Student: A tryptophan sits just ahead of a cysteine pair in our target, a putative thioredoxin from Segatella buccae. How does the nanobody meet it?

The target is: MTGKWILGLAALSLVCTTACSRKGTTAGPQGGDTATSVADTATAAAPDTASGHVTELSTALFKQRVNDYESHPGKWVFKGDKPAVIDFYATWCKPCMMLAPVVESIAAEYGDKVDFYKVDIDREPELARIFKIDAIPLLLFVPKNGEPRPYTGGQDRASVVKMLKSVM

The starting nanobody is: QVQLVESGGALVQPGGSLRLSCAASGFTLSGYATRWYRQAPGKEREWVAGMGFIAFVTSYEDSVKGRFTISRDDARNTVYLQMNSLKPEDTAVYYCNVGDKTDYWGQGTQVTVSS

Predicted starting complex, target first:
């Protein structure tokens, strides 16, 4: 058995002192200010909620979950058990930022049947090169069997769901 | 000190072309994402085009796709916006924007498309 955790270093910080009544807003209800969260020990719990329903991929994680293009050069060998959608984006791309919540909403509904990923092409330039991405936003629809299908069409929920259903 | 200076704005007829320039000083442009915005009178500033660290990856607002081209000349530390097939609705002050967390803006250059 590997990986016994050493718990002796956990520091508990629990400061939740609410002075009653003086929340700093004029007239009206107490503001919803909660105590400052300063916790060393709960750090592990916070990262679990950062991703939402769409998983950020590094190049390494892409090879692990989607396609290890080094192991099978020139062949598409999909490693997933479910169809996938991959959102290629960058933070400077306004249409990408507008598309992101649409993809999250779809992922919340279809996540049991489809894996949803996103790739920041500025952080993962190798993926941008390999897939010859020259314009974003780009959605890649990956059937369980067969070649991935790039999509640059309508960004509304209905259009994206239509494409999603074509690979399910 | 970081400075961005736009130039190349002019009065042109519909169907004409312009090339806007955004010269950067105080930093090296190639390590940053760059964007063009525009603001028409009485309207909010709108995003027009962008280019990331990888110069061949670009994105455009739908109304300018196929007509406008963003590019970068690293030797001149300058970003360009080539604007073709100009329309009256392209009339605006055009701004260059650089950065990720700390935004830097130029003072703008006026483009007027009028017959």
């Amino acid at each position: 058995m590997t990986g016994k955790w050493i718990l002796g270093l956990a520091a508990l910080s629990l400061v939740c002192t609410t002075a009653c009544s003086r929340k700093g807003t004029t007239a009206g209800p107490q503001g919803g200010d909660t105590a400052t969260s300063v916790a060393d020990t709960a750090t592990a719990a916070a990262p679990d909620t950062a991703s939402g329903h769409v998983t950020e991929l590094s190049t390494a994680l892409f090879k692990q979950r989607v396609n290890d293009y080094e192991s099978h050069p020139g062949k598409w060998v999909f490693k997933g058990d479910k169809p996938a959608v991959i959102d290629f984006y960058a933070t400077w791309c306004k249409p990408c930022m507008m598309l992101a919540p649409v993809v999250e909403s779809i992922a919340a509904e279809y996540g049991d049947k489809v894996d949803f990923y996103k790739v920041d092409i500025d952080r993962e330039p190798e993926l941008a090169r390999i897939f010859k991405i020259d314009a974003i936003p780009l959605l890649l629809f990956v059937p369980k069997n067969g070649e991935p299908r790039p999509y640059t069409g309508g960004q509304d929920r209905a259009s994206v769901v239509k494409m999603l259903k074509s690979v399910m | 000190q970081v400075q961005l200076v736009e130039s190349g704005g002019a009065l042109v007829q519909p169907g004409g072309s312009l090339r806007l320039s955004c010269a950067a000083s105080g930093f090296t442009l190639s390590g940053y994402a760059t964007r063009w915005y525009r603001q028409a009178p009485g309207k909010e500033r709108e995003w027009v085009a962008g280019m990331g660290f990888i110069a061949f990856v670009t994105s455009y607002e739908d109304s300018v796709k196929g007509r406008f081209t963003i590019s970068r000349d690293d030797a001149r530390n300058t970003v360009y916006l080539q604007m073709n097939s100009l329309k009256p609705e392209d009339t605006a002050v055009y701004y260059c924007n650089v950065g990720d967390k700390t935004d830097y803006w130029g003072q703008g250059t006026q483009v007027t498309v009028s017959s």

Tutor: Numbering sequentially along each chain, that is target Trp92, contacted by binder Ala33 and Arg35 in CDR1, framework Trp47, and Val57 and Ser59 in CDR2. Every structure and binding outcome here is computed, not measured.

Student: Binder Phe53 in CDR2 rests against target Asp122 and hydrogen-bonds to it through its backbone. Should I expect phenylalanine 53 to valine to change binding?

Tutor: Yes, for the better, by prediction, so this becomes the template, our best design so far. Both contacts survive a shift in pose, though binder Val57 leaves Trp92. The ring seems unnecessary beside an aspartate.

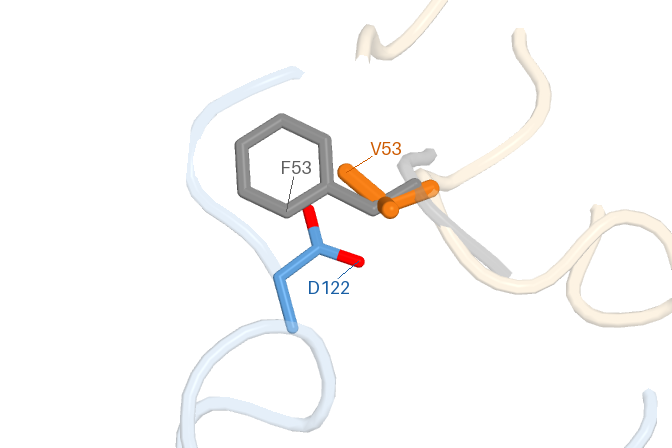
Phenylalanine 53 to valine beside target Asp122, with old side chains gray, new ones orange and target residues blue. Each close-up shows one of several predicted models, with close polar atoms joined by dashes; the text follows the consensus of the predictions, so the two can differ.

Student: Categorise valine 53 to proline with phenylalanine 56 to leucine. Val53 holds Asp122, while Phe56 grazes target Arg129, Ile133 and Asp134.

Tutor: Predicted affinity-enhancing, and both join the template. Pro53 still touches Asp122 but has no backbone NH to donate. Leu56 just brushes Asp134, and binder Ile54 leaves target Pro125. Proline may stiffen the loop, but neither mutation can be credited alone.

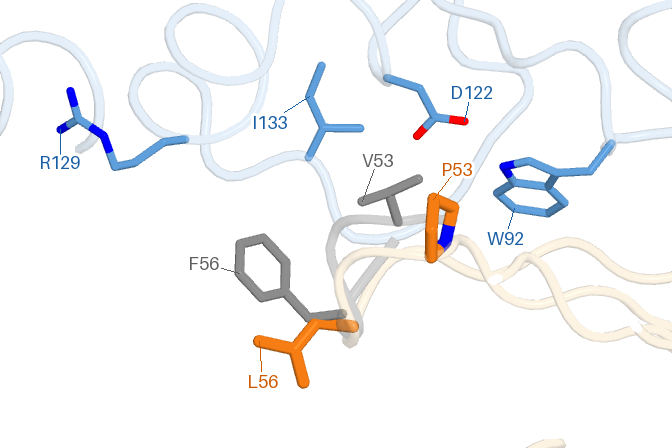
Valine 53 to proline and phenylalanine 56 to leucine, with target Trp92, Asp122, Arg129 and Ile133.

Student: Binder Gly52 skims Trp92, and Pro53 leans on Asp122. Should I worry about glycine 52 to methionine with proline 53 to tyrosine?

Tutor: Yes, predicted binding is far worse, with no reliable pose. Two large side chains together may crowd this turn.

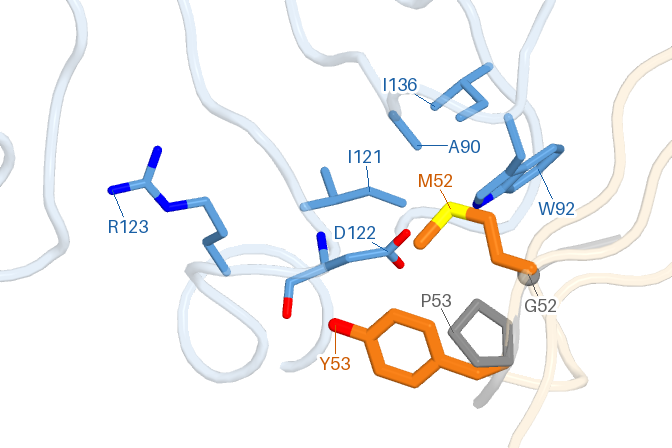
Glycine 52 to methionine and proline 53 to tyrosine, overlaid on the template's pose near target Trp92, Ile121 and Asp122.

Student: Give a verdict on arginine 35 to isoleucine with serine 59 to phenylalanine. Both originals touch Trp92; Ser59 also contacts target Cys93 and Ile136, hydrogen-bonding to the latter's backbone.

Tutor: Looser, as modelled. Ile35 meets target Lys94 instead, and Pro53 trades Asp122 for Trp92. Phe59 lies against target Trp92 through Pro95 but loses Ile136. The missing hydrogen bond may matter, though the mutations aren't separated.

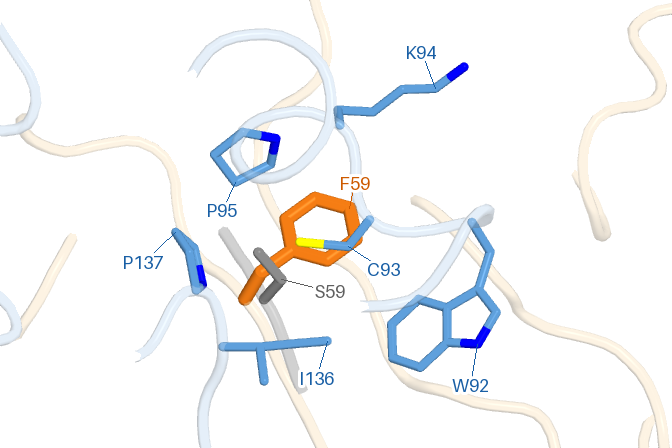
Serine 59 to phenylalanine, with target Trp92, Cys93, Lys94, Pro95 and Ile136.

Student: True or false: alanine 33 to glutamate with serine 59 to tryptophan favors binding. Ala33 touches Trp92, and Ser59 links Trp92, Cys93 and Ile136.

Tutor: False; it is predicted to disfavor binding greatly, and no dependable pose emerges. Either a charge against Trp92 or a bulky ring replacing serine could be responsible.

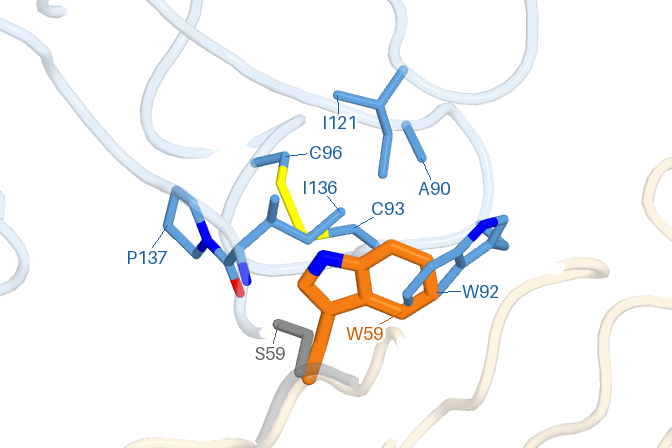
Serine 59 to tryptophan, overlaid on the template's pose near target Trp92, Cys93 and Ile136.

Student: Binder Ile54 now has no steady target contact. Will isoleucine 54 to threonine leave binding intact, or change it?

Tutor: Change it for the better, in the model, and Thr54 enters the template. The pose shifts, but threonine makes no steady contact either, so contacts don't explain the gain.

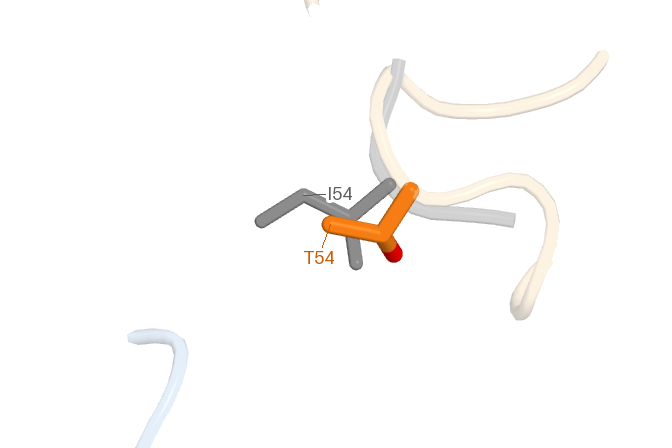
Isoleucine 54 to threonine, with no target residue close enough to draw.

Student: How would you categorise glycine 52 to leucine with threonine 58 to leucine? Gly52 grazes Trp92, and Thr58 forms backbone-to-backbone hydrogen bonds with target Asp134 and Ile136.

Tutor: Strongly affinity-reducing, by prediction, with no trustworthy pose. Leucine could in principle keep those backbone bonds, so crowding at 52 is my suspicion, which this pair cannot settle.

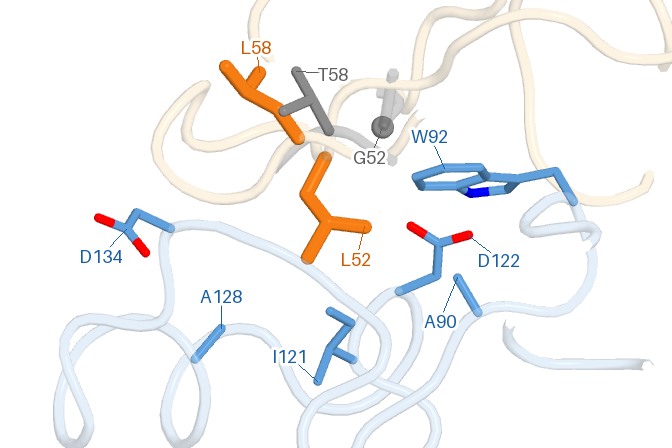
Glycine 52 and threonine 58 each to leucine, with target Trp92, Ile121, Asp122 and Asp134.

Student: Ser59 nestles against Trp92 and Cys93 while bonding to Ile136. Might serine 59 to glutamate wreck binding?

Tutor: Yes, binding is predicted to worsen sharply. Glu59 touches only Cys93 and Pro95 in a shifted pose. Thr58 loses both backbone bonds, and Val57 leaves target Ala135. A longer, charged side chain unable to donate serine's hydrogen bond probably unseats this stretch.

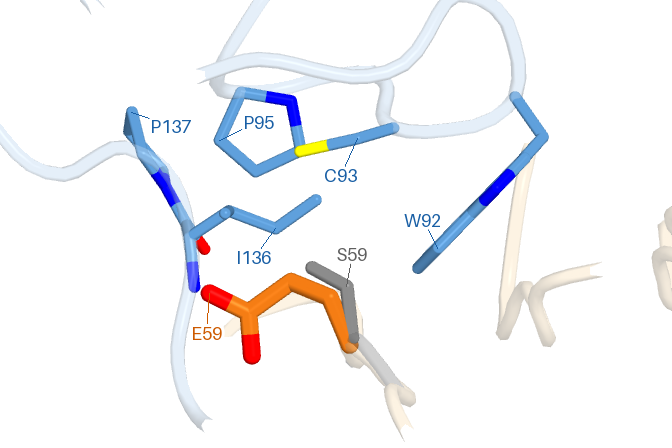
Serine 59 to glutamate, with the old binder overlaid on the new pose near target Cys93, Pro95 and Ile136.

Student: Thr58 pairs with the backbone of Asp134 and Ile136. Tighter, looser or the same for threonine 58 to lysine?

Tutor: About the same, as computed, so the template keeps threonine. Lys58 retains both bonds despite a shifted pose. This position apparently contributes mainly through its backbone.

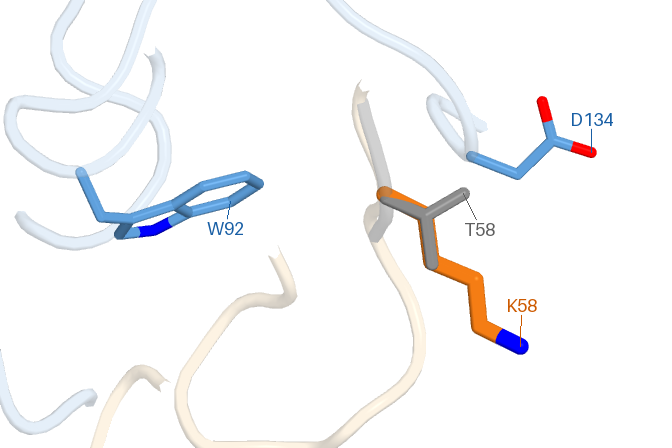
Threonine 58 to lysine, with the old binder overlaid on the new pose near target Trp92 and Asp134.

Student: True or false: glycine 52 to leucine alone, where glycine only skims Trp92, favors binding.

Tutor: False; predicted binding falls steeply, with no credible pose. This mutation suffices to account for the double-leucine result. A bulky hydrophobic side chain probably fits poorly here.

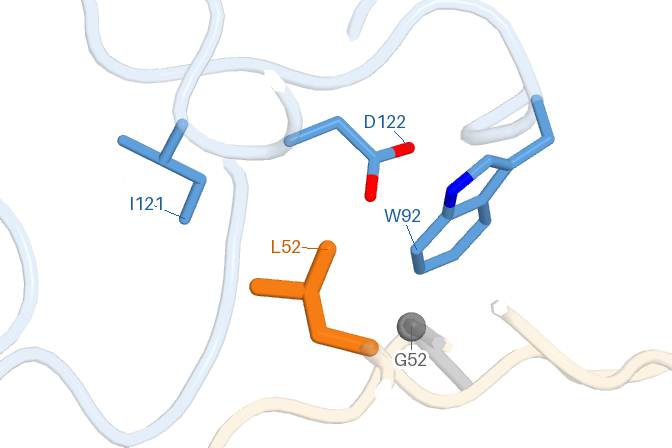
Glycine 52 to leucine, with target Trp92, Ile121 and Asp122.

Student: Should I expect serine 59 to leucine to change binding, given serine's contacts with Trp92, Cys93 and Ile136?

Tutor: Yes, much for the worse in the prediction, and no convincing pose appears. Leucine might seem suited to those nonpolar neighbors, but it adds bulk and lacks the hydroxyl that likely anchors serine.

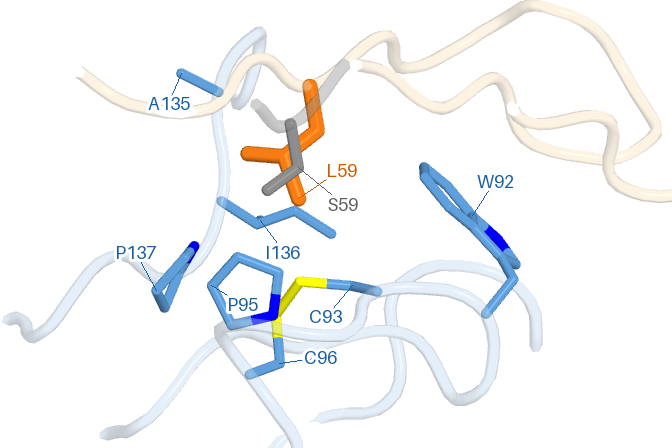
Serine 59 to leucine, with target Trp92, Cys93, Pro95 and Ile136.

Student: Categorise glycine 52 to alanine with leucine 56 to isoleucine. Gly52 brushes Trp92, and Leu56 brushes target Ile133 and Asp134.

Tutor: Roughly affinity-neutral, as modelled, so neither is kept. Ala52 settles against Trp92, Ile56 stays peripheral, and Pro53 loses Asp122. The gained and lost contacts may cancel.

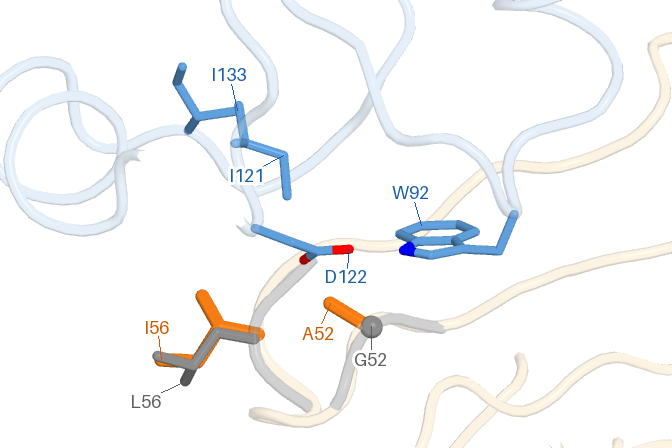
Glycine 52 to alanine and leucine 56 to isoleucine, with the old binder overlaid on the new pose near target Trp92, Asp122 and Ile133.

Student: Should serine 59 to proline worry me? Serine both touches Trp92, Cys93 and Ile136 and bonds to Ile136.

Tutor: Yes, predicted binding is far weaker. Pro59 touches all three, yet the hydrogen bond disappears, along with Thr58's backbone bonds and Val57's contact with Ala135. Packing alone seems insufficient, and proline may also distort the strand.

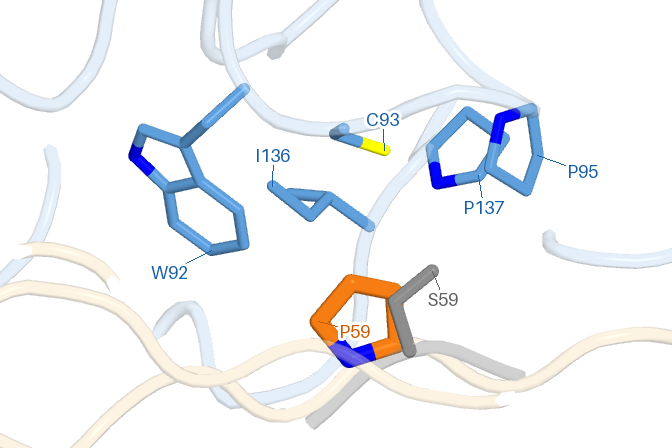
Serine 59 to proline, with target Trp92, Cys93, Pro95 and Ile136.

Student: What is the verdict on glycine 52 to asparagine, at that glancing contact with Trp92?

Tutor: About the same predicted binding, so glycine stays. Asn52 rests on Trp92 while Pro53 leaves Asp122. Asparagine approaches leucine in size, so shape or polarity probably matters here too.

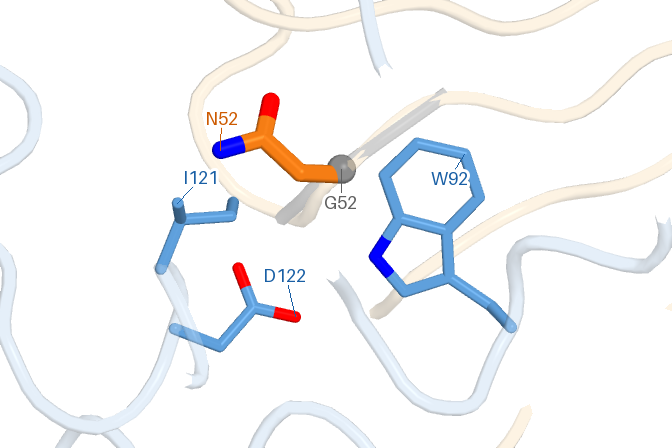
Glycine 52 to asparagine, with the old binder overlaid on the new pose near target Trp92, Ile121 and Asp122.

Student: True or false: alanine 33 to leucine with glycine 52 to alanine favors binding. Ala33 sits against Trp92, which Gly52 grazes.

Tutor: False; it is predicted to disfavor binding. Both new residues contact Trp92, but Val57 loses it and Pro53 loses Asp122. Ala52 is tolerated alongside Ile56, so crowding by Leu33 is plausible, though not isolated.

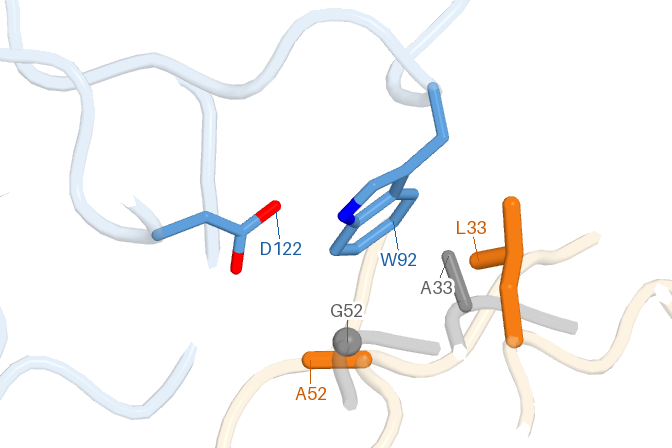
Alanine 33 to leucine and glycine 52 to alanine, with target Trp92 and Asp122.

Student: Which design is best overall?

Tutor: The template carrying Pro53, Thr54 and Leu56, predicted to bind far better than the start, with a confidently modelled interface.

Its sequence is: QVQLVESGGALVQPGGSLRLSCAASGFTLSGYATRWYRQAPGKEREWVAGMGPTALVTSYEDSVKGRFTISRDDARNTVYLQMNSLKPEDTAVYYCNVGDKTDYWGQGTQVTVSS

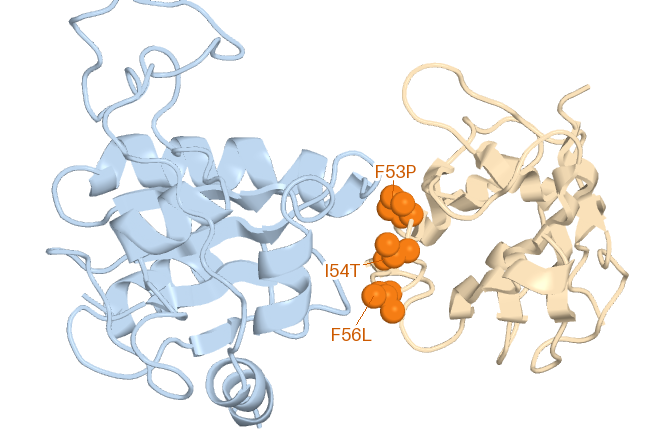
The final complex, with the target pale blue, the binder pale orange and side chains differing from the start as orange spheres.

Student: So what does this target want from a binder?

Tutor: The predictions favor surrounding target Trp92 with binder Ala33, Arg35, Trp47, Val57 and Ser59. Trp47 bonds to Trp92's backbone and covers Cys93 through Pro95, while nonpolar Val57 also meets target Ile121 and Ile133 through Ile136, though neither binder residue is varied here.

Keep small, hydrogen-bonding serine at binder 59, since every variant replacing it fares worse. Preserve position 58's backbone pairing with Asp134 and Ile136, using threonine or lysine. Proline at 53, beside Asp122, goes well with leucine at 56, and threonine beats isoleucine at 54. Position 52 takes glycine, alanine or asparagine. Avoid bulky hydrophobic residues there and, more tentatively, anything larger than alanine at 33.